# A minibinder on the helical face of a DUF3786 protein

The surface covered by the binder was mostly helical. It took in the target's N-terminal end, a proline-rich turn, a central helix and a long helix near the C-terminus, mixing nonpolar patches with arginines. The target was a DUF3786 domain-containing protein from a Deltaproteobacteria bacterium, and the binder was a 66-residue design with four helices. Every structure and binding outcome described here came from computational prediction, not from experiment.

Target sequence: MARIDDYKESFRLASEELKKVNPHRLAKLSGASIEVTGEGYPQIKLPFFNKEHILTIGEKVDIVCAGDGKDVPLPEKIVISHYLLKADGSRLTGNLINFRQIPDGHFYYSAFQTRSTDPLCMTFGKNPKSLLECGIELGAIPSKYGDYSIRVSVLPRVPLILVVWKGDDEFPPEASILFDDSIVNYLPVEDIAVISGMTVYRLMGLKRQLQSKDNKK

Starting binder: MKKGEKITKEEREIIKEAAVKNAKQLGGDEAVEEVKKYVKESSNEELYYIVNYLADYDEKAYALLQ

The predicted pose of the binder on its target:
């Protein structure tokens, strides 16, 4: 059983690659900002799910959340690192694609559904009005697609559009996630499935918080 | 553990512990009680999706999906 060891190795490898690239280039191409510590170490700063994260390139690379989180979980460090390394500065095109339209998306489609669109539909399909209410904590804004949709900026150049159709007597509720087609220039397809799951899980937690708060009144 | 299967008390405890660890890492001790309640009140279907998320964060959660 070595899944955590695989993730540690993935972050170690990403860390070594981050040290080889000009940190000003990393920030510029990703839409992040950069500062230098008093010890001379570059710090790349970017929002992740609407919270500032700080990646410091010292003798070791590490990432902290500037808010109330002390450590950043390893899967999230890996995604942020992959984003910085893959980012090429491409601008949003406004051409939206679904997951299967992403190169190699069909290989990961079942995992993507289980991580994201299935629980999205389960959580919001009967009451999709709450999607925006929950998404506000993540910095989401309303979107124009489907019956209800929100746009969540997971990373500076990576928006996700989460869409829910309420359904009716003939059709069950449905959910989908749309991506700007520039996303292939920022994340590998596997990471796109991962961030989709991270987004939905956060929304599930926020909905439970709203329900708990309403019941306590 | 497969979609649709009834989740045992032992499995629910593993999921709760993984969710608490994740919440504590992200939000500190205050988040812990909220998450315990949410896992307790979650349906089998909700727990299946929760464990699919937590499998990236927790070895015991990952083992439930093998």
């Amino acid at each position: 059983m070595a899944r955590i060891d695989d993730y540690k190795e993935s972050f170690r490898l990403a860390s070594e690659e981050l040290k080889k690239v000009n940190p000003h280039r990393l920030a510029k191409l990703s839409g992040a900002s950069i500062e230098v510590t008093g010890e001379g170490y570059p710090q790349i700063k970017l929002p992740f799910f609407n919270k500032e994260h700080i990646l410091t390139i010292g003798e070791k690379v590490d990432i902290v959340c500037a808010g109330d989180g002390k450590d950043v979980p390893l899967p999230e460090k890996i995604v942020i690192s992959h984003y910085l390394l893959k980012a090429d500065g491409s601008r949003l095109t406004g051409n939206l694609i679904n997951f299967r339209q992403i190169p190699d998306g069909h290989f990961y489609y079942s995992a993507f559904q289980t991580r994201s669109t299935d629980p999205l539909c389960m959580t919001f399909g009967k009451n999709p009005k709450s999607l925006l209410e929950c998404g506000i904590e993540l910095g989401a804004i309303p979107s124009k697609y489907g019956d209800y949709s929100i746009r969540v900026s997971v990373l500076p150049r990576v928006p996700l559009i989460l869409v829910v159709w309420k359904g009716d007597d003939e059709f069950p509720p449905e959910a989908s996630i749309l991506f700007d087609d520039s996303i292939v220039n920022y994340l590998p397809v596997e990471d796109i499935a991962v961030i989709s799951g991270m987004t939905v899980y956060r929304l599930m937690g926020l909905k439970r918080q709203l329900q708990s708060k309403d019941n306590k009144k | 553990m497969k979609k649709g299967e009834k989740i045992t008390k032992e499995e629910r405890e593993i999921i709760k512990e993984a969710a608490v660890k994740n919440a504590k890492q992200l939000g500190g001790d205050e988040a812990v009680e909220e998450v315990k309640k949410y896992v307790k009140e979650s349906s089998n279907e909700e727990l299946y999706y929760i464990v699919n998320y937590l499998a990236d964060y927790d070895e015991k959660a990952y083992a439930l999906l093998q």

Each step edited the parent sequence, meaning the best binder so far, and was compared with it. Edits always refer to the binder.

## The proline-rich turn and its surroundings

In step 1, the variant carrying p.Asn22His, p.Ala55Tyr and p.Tyr57Phe was predicted to bind far less avidly than the parent sequence. Tyr57, in the binder's third helix, had rested against target Pro73, Pro75 and Glu76 and hydrogen-bonded to that glutamate. Phenylalanine, lacking the hydroxyl, kept only the prolines. The new Tyr55 hydrogen-bonded to target Arg3 and Arg115, while position 22 stayed marginal. Losing Glu76 may have mattered, but the blame could not be assigned to one edit.

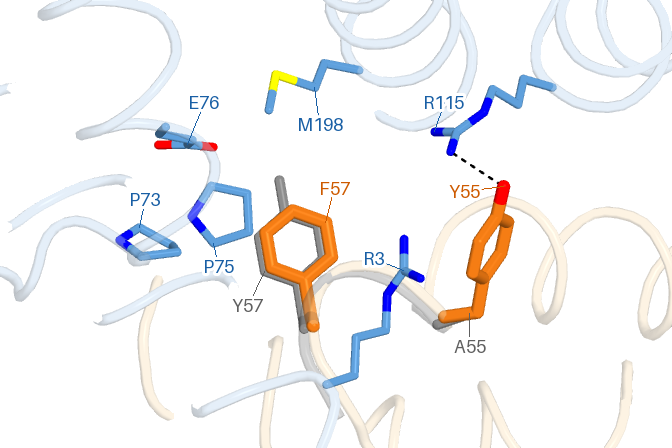
The edits p.Tyr57Phe and p.Ala55Tyr near target Arg3, Pro73, Pro75, Glu76 and Arg115, with old side chains gray, new ones orange and target residues blue. Dashes in these pictures mark polar contacts in a single prediction; the text follows the consensus of the predictions, so the two can differ.

Step 2 introduced p.Tyr57Ser, and the result was a steep decline in predicted binding. The variant could not be placed reliably on the target. Serine has a hydroxyl, but is probably too short to cover the target's prolines or reach Glu76 as tyrosine had.

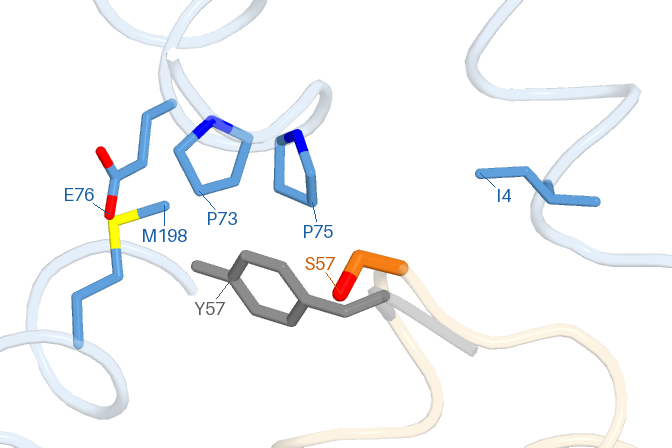
The edit p.Tyr57Ser near target Pro73, Pro75 and Glu76.

Taken on its own in step 3, p.Gln25Glu appeared neutral for predicted binding, and the parent sequence was kept. This residue in the binder's first helix touched target Pro73 both before and after. The two side chains are similar in shape, and the contact seemed indifferent to the added charge.

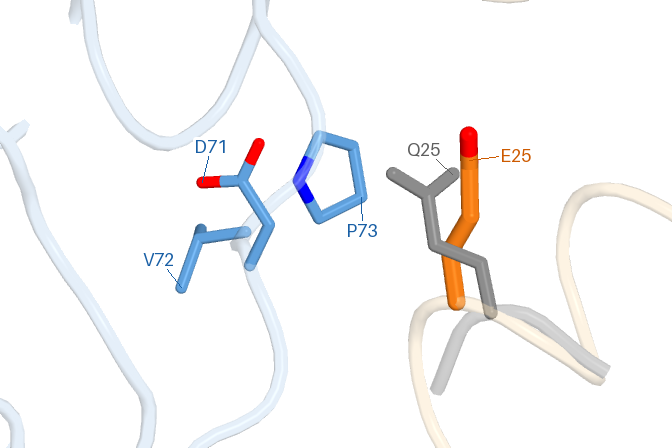
The edit p.Gln25Glu beside target Asp71, Val72 and Pro73.

In step 4, p.Tyr57Lys seemed to hurt modelled binding badly. Again no dependable pose emerged. Lysine could in principle pair with target Glu76, but its flexible chain offers no flat face to the prolines, suggesting that length and a complementary charge could not replace the ring.

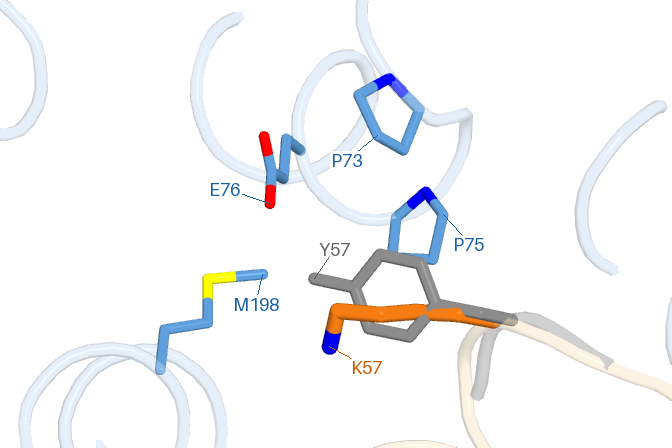
The edit p.Tyr57Lys, overlaid on the earlier design's pose, near target Pro73, Pro75 and Glu76.

Step 5 combined p.Ala19Leu, p.Gln25Glu and p.Leu54Ile, and judged against the parent sequence, the predicted hold was much looser. Binder Leu19 made fuller contact with target Tyr201 than alanine had, while position 54 lost its faint touch there. Glu25 left target Pro73 and merely grazed Lys70. Since p.Gln25Glu alone had been neutral, suspicion fell on the other edits or the combination, perhaps through disturbed packing between the binder's helices.

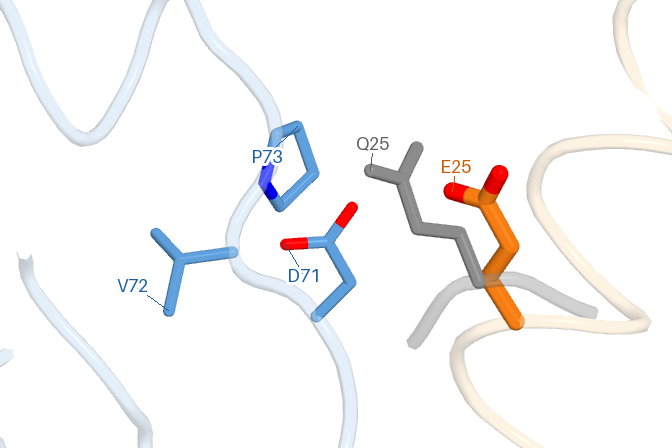
The edit p.Gln25Glu near target Asp71, Val72 and Pro73.

With p.Gln25Tyr, p.Tyr57Glu and p.Glu59Asp in step 6, the computed grip was far looser than before. Binder Tyr25 added a hydrogen bond to the backbone of target Leu74. However, Glu57 retained only target Pro75 and brought a negative charge near Glu76. In the binder's fourth helix, Glu59 had hydrogen-bonded to the backbone of target Arg3 and Ile4, and the shorter aspartate lost Ile4. Either loss could have contributed.

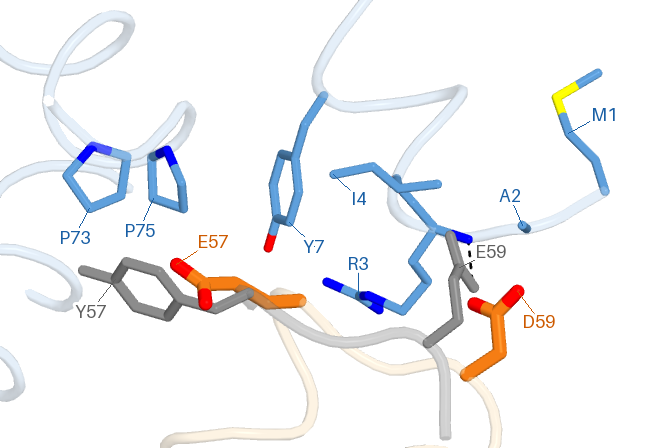
The edits p.Glu59Asp and p.Tyr57Glu near target Ala2, Arg3, Ile4, Pro73 and Pro75.

## The long helix and the N-terminal patch

The p.Tyr53Trp variant of step 7 was expected to bind much less avidly than the parent sequence. Tyr53, in the binder's third helix, had lain against Met198 and Tyr201 of the target's long helix. Tryptophan kept Tyr201 but lost Met198, so the larger ring probably fitted poorly. A new hydrogen bond from binder Gln25 to target Asp71 did not make up for it.

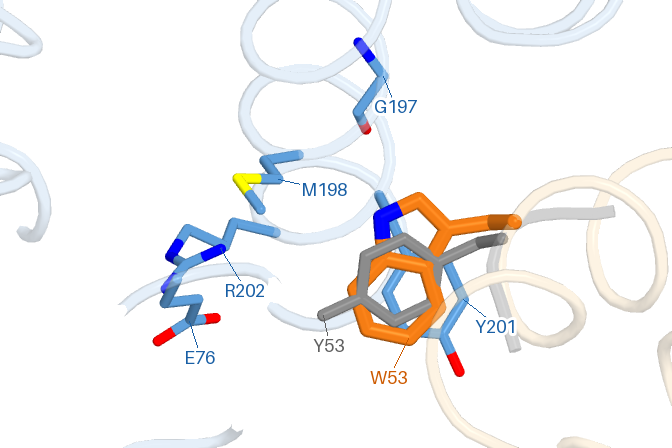
The edit p.Tyr53Trp beside target Gly197, Met198, Tyr201 and Arg202.

Introducing p.Tyr38Phe in step 8 brought no real shift in predicted binding, and the edit was not retained. Tyr38, in the binder's second helix, had leaned on target Arg208. Phenylalanine also reached target Tyr201 and Met204, and binder Lys37 gained a hydrogen bond to target Ser212. The hydroxyl therefore looked dispensable, though the contacts did not explain why wider coverage brought no gain.

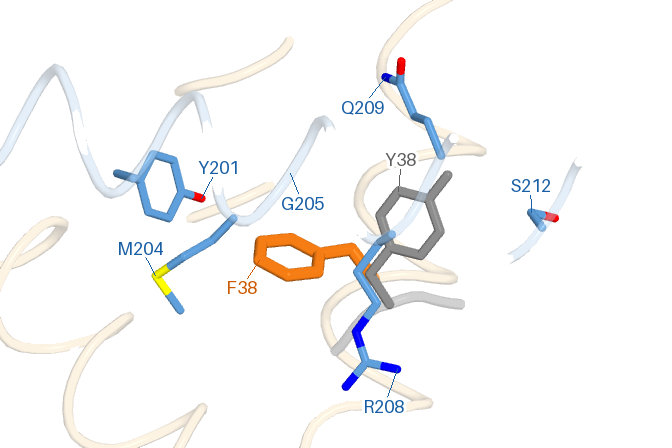
The edit p.Tyr38Phe near target Tyr201, Met204, Arg208 and Ser212.

By itself, p.Asp56Phe in step 9 appeared to disfavor modelled binding strongly. Asp56, in the binder's third helix, had formed salt bridges with target Arg3 and Arg115, hydrogen-bonded to Tyr7 and touched Pro75. Phenylalanine lay against target Pro75 and Val194 and bonded to Tyr7 through its own backbone, but the salt bridges were gone. A bulky, rigid ring was plausibly a poor exchange for that charge pairing.

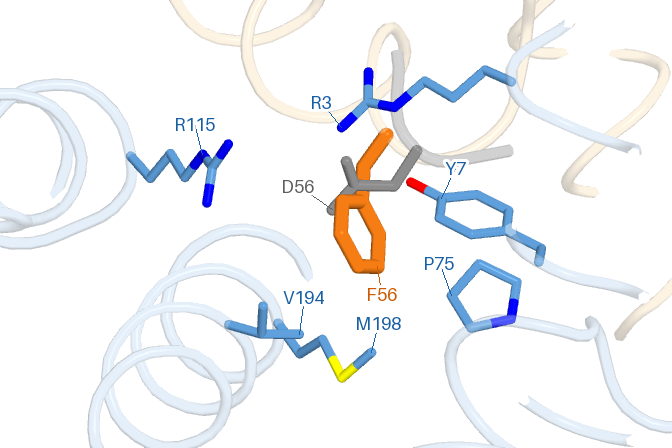
The edit p.Asp56Phe among target Arg3, Tyr7, Pro75, Arg115 and Val194.

In step 10, p.Tyr38Asp seemed to hurt predicted binding. Aspartate still touched target Arg208 but formed no salt bridge with it. An opposite charge nearby does not guarantee a pair, and the short side chain probably covered too little of the helix.

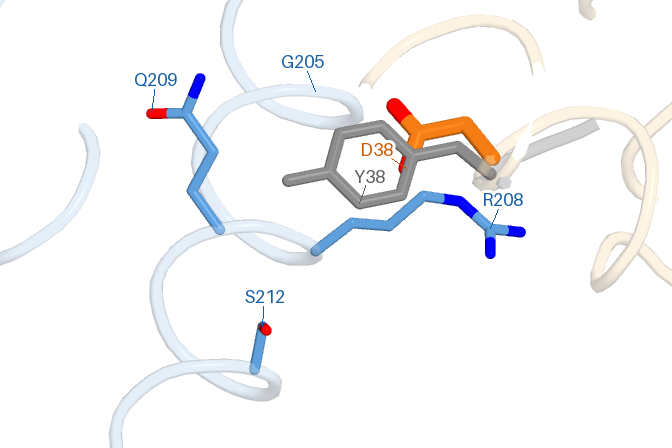
The edit p.Tyr38Asp near target Gly205, Arg208, Gln209 and Ser212.

Step 11 made p.Glu45Arg, p.Tyr62Val and p.Gln66Lys, and the modelled hold was looser than that of the parent sequence. Binder position 45 touched target Met122 with either charge, and terminal position 66 had no lasting contact in either form. Tyr62, in the fourth helix, had rested on target Arg3, whereas valine only brushed it. Unedited binder Glu59 also lost its backbone bonds to target Arg3 and Ile4. Tyr62 may have supported that arrangement, although its edit was not tested alone.

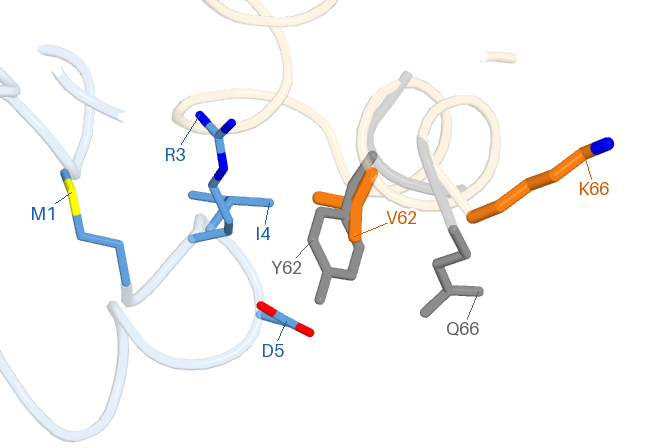
The edits p.Tyr62Val and p.Gln66Lys near target Met1, Arg3, Ile4 and Asp5.

After p.Glu59Trp in step 12, the predicted grip was much looser than before. Tryptophan kept no consistent contact with the target. Backbone amides at the start of a helix lack their usual hydrogen-bond partners, and a carboxylate suits them well. Glu59 had probably capped the target's N-terminal helix at Arg3 and Ile4, which an indole cannot do.

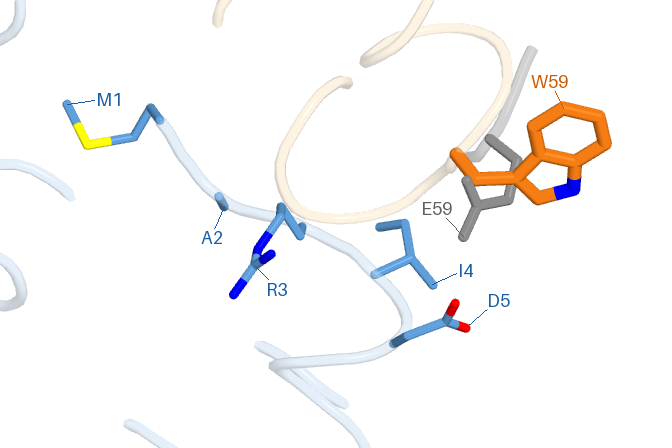
The edit p.Glu59Trp beside target Ala2, Arg3, Ile4 and Asp5.

The p.Tyr38Arg variant of step 13 was predicted to bind more avidly than the parent sequence, and took its place. Where tyrosine had met only target Arg208, arginine stretched across Tyr201, Met204, Gly205 and Arg208 and hydrogen-bonded to the backbone of Tyr201. Binder Lys37 again bonded to target Ser212. Phenylalanine had shared much of this without benefit, so the backbone bond and the coverage of Gly205 may have made the difference, despite the like charge of Arg208.

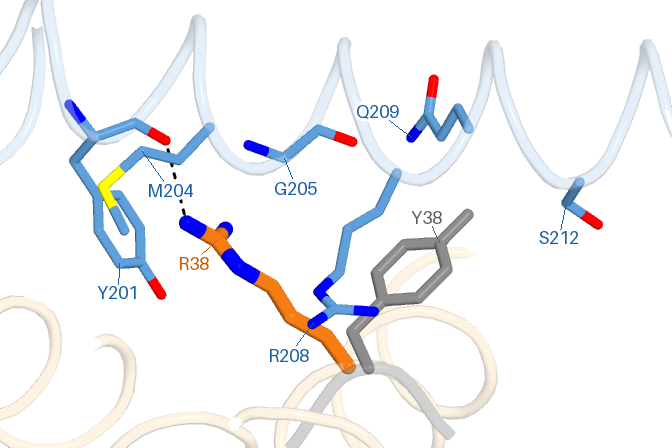
The edit p.Tyr38Arg along target Tyr201, Met204, Gly205 and Arg208.

Step 14 introduced p.Glu45Asp, p.Asp56Gln and p.Glu59Lys into the new parent sequence, and predicted binding fell sharply. No trustworthy pose was found, so any explanation rested on the old contacts. The edits shortened the binder side chain beside target Met122, removed the charge paired with target Arg3 and Arg115, and reversed the charge at the helix cap. Losing both acids facing the target's N-terminus was a plausible cause.

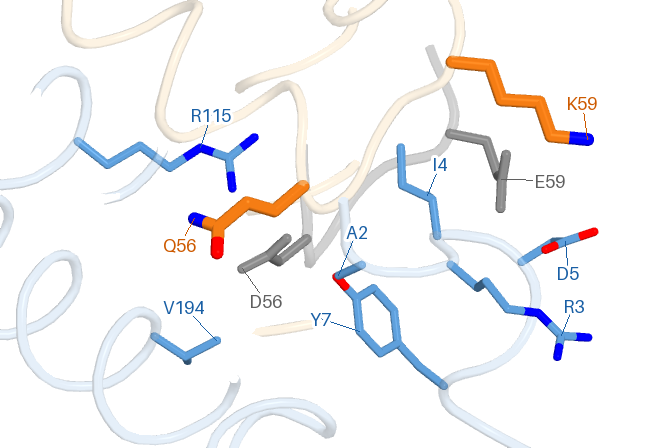
The edits p.Asp56Gln and p.Glu59Lys near target Arg3, Ile4, Tyr7 and Arg115.

## Across the helical face

Taken together in step 15, p.Ile14Val, p.Gln25His and p.Arg38Trp appeared to favor computed binding, and all were carried into a new parent sequence. Binder Trp38 covered the same target residues as arginine, without the backbone bond. A broad ring can lie close over a glycine such as target Gly205. His25 kept target Pro73 and added a hydrogen bond to Glu76, while position 14 stayed off the interface.

Nearby, binder Leu26 moved from target Pro73 to Tyr201 and Arg202, its backbone bonding to Lys51, and binder Lys37 lost its bond to target Ser212. The gain could not be credited to any single edit.

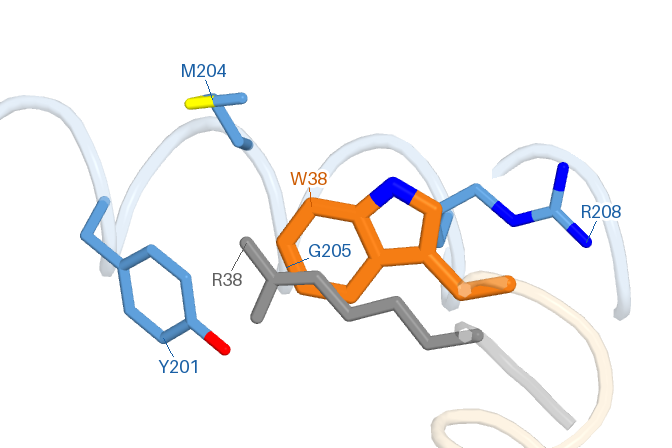
The edit p.Arg38Trp along target Tyr201, Met204, Gly205 and Arg208.

In step 16, p.Ala31Tyr, p.Tyr53Phe and p.Asp56Ile together seemed neutral for predicted binding, so the parent sequence stood. Tyr31, in the binder's second helix, settled against target Gly205 and Gln209, where alanine had hardly reached. Phe53 kept target Met198 and Tyr201 and added Gly197. Ile56 gave up the salt bridges but contacted target Pro75, Arg115 and Val194. Asp56 was thus replaceable in this setting, either because isoleucine fitted better than phenylalanine or because the other edits compensated.

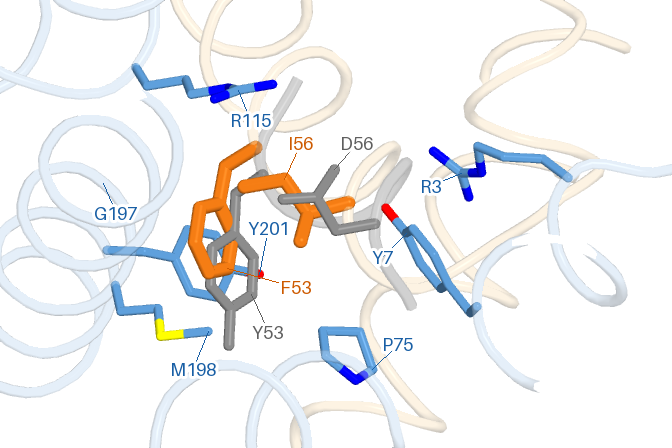
The edits p.Asp56Ile and p.Tyr53Phe near target Arg3, Pro75, Arg115, Gly197, Met198 and Tyr201.

## The whole interface

The best design was the one from step 15, differing from the start by p.Ile14Val, p.Gln25His and p.Tyr38Trp. It was predicted to bind far better than the starting binder, with a confidently modelled interface.

Final binder: MKKGEKITKEEREVIKEAAVKNAKHLGGDEAVEEVKKWVKESSNEELYYIVNYLADYDEKAYALLQ

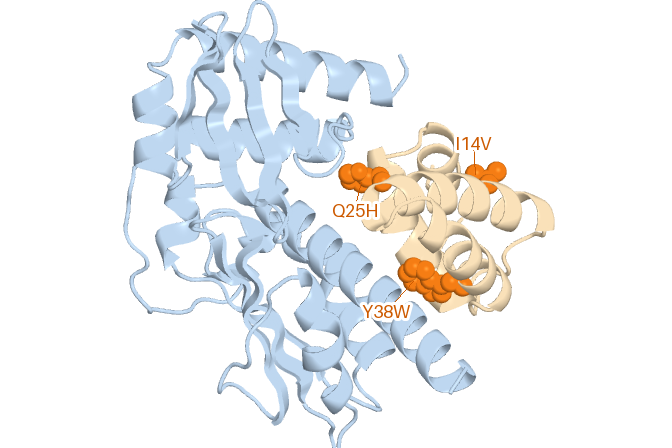
The final complex, with the target pale blue, the binder pale orange and the side chains that differ from the start as orange spheres.

The predictions favored tyrosine at binder position 57, covering target Pro73 and Pro75 and bonding to Glu76. They favored Glu59 against the target's N-terminal backbone, perhaps supported by Tyr62, and a ring no larger than tyrosine at position 53, against target Met198 and Tyr201. Aspartate suited position 56, between target Arg3 and Arg115, although isoleucine was tolerated alongside other edits.

The gains involved binder position 38, where arginine or, with accompanying edits, tryptophan spanned target Tyr201 to Arg208. Histidine at position 25 offered a further link to target Glu76. Binder Tyr49, against the target's central helix, and Glu34 and Glu41, paired with target Arg208, also belonged to the final interface but were never varied.

The predictions argued against small or charged residues at position 57, tryptophan at 53 or 59, phenylalanine at 56 and aspartate at 38. Overall, they favored preserving the fit around the target's prolines and N-terminus while extending close contact along its long helix.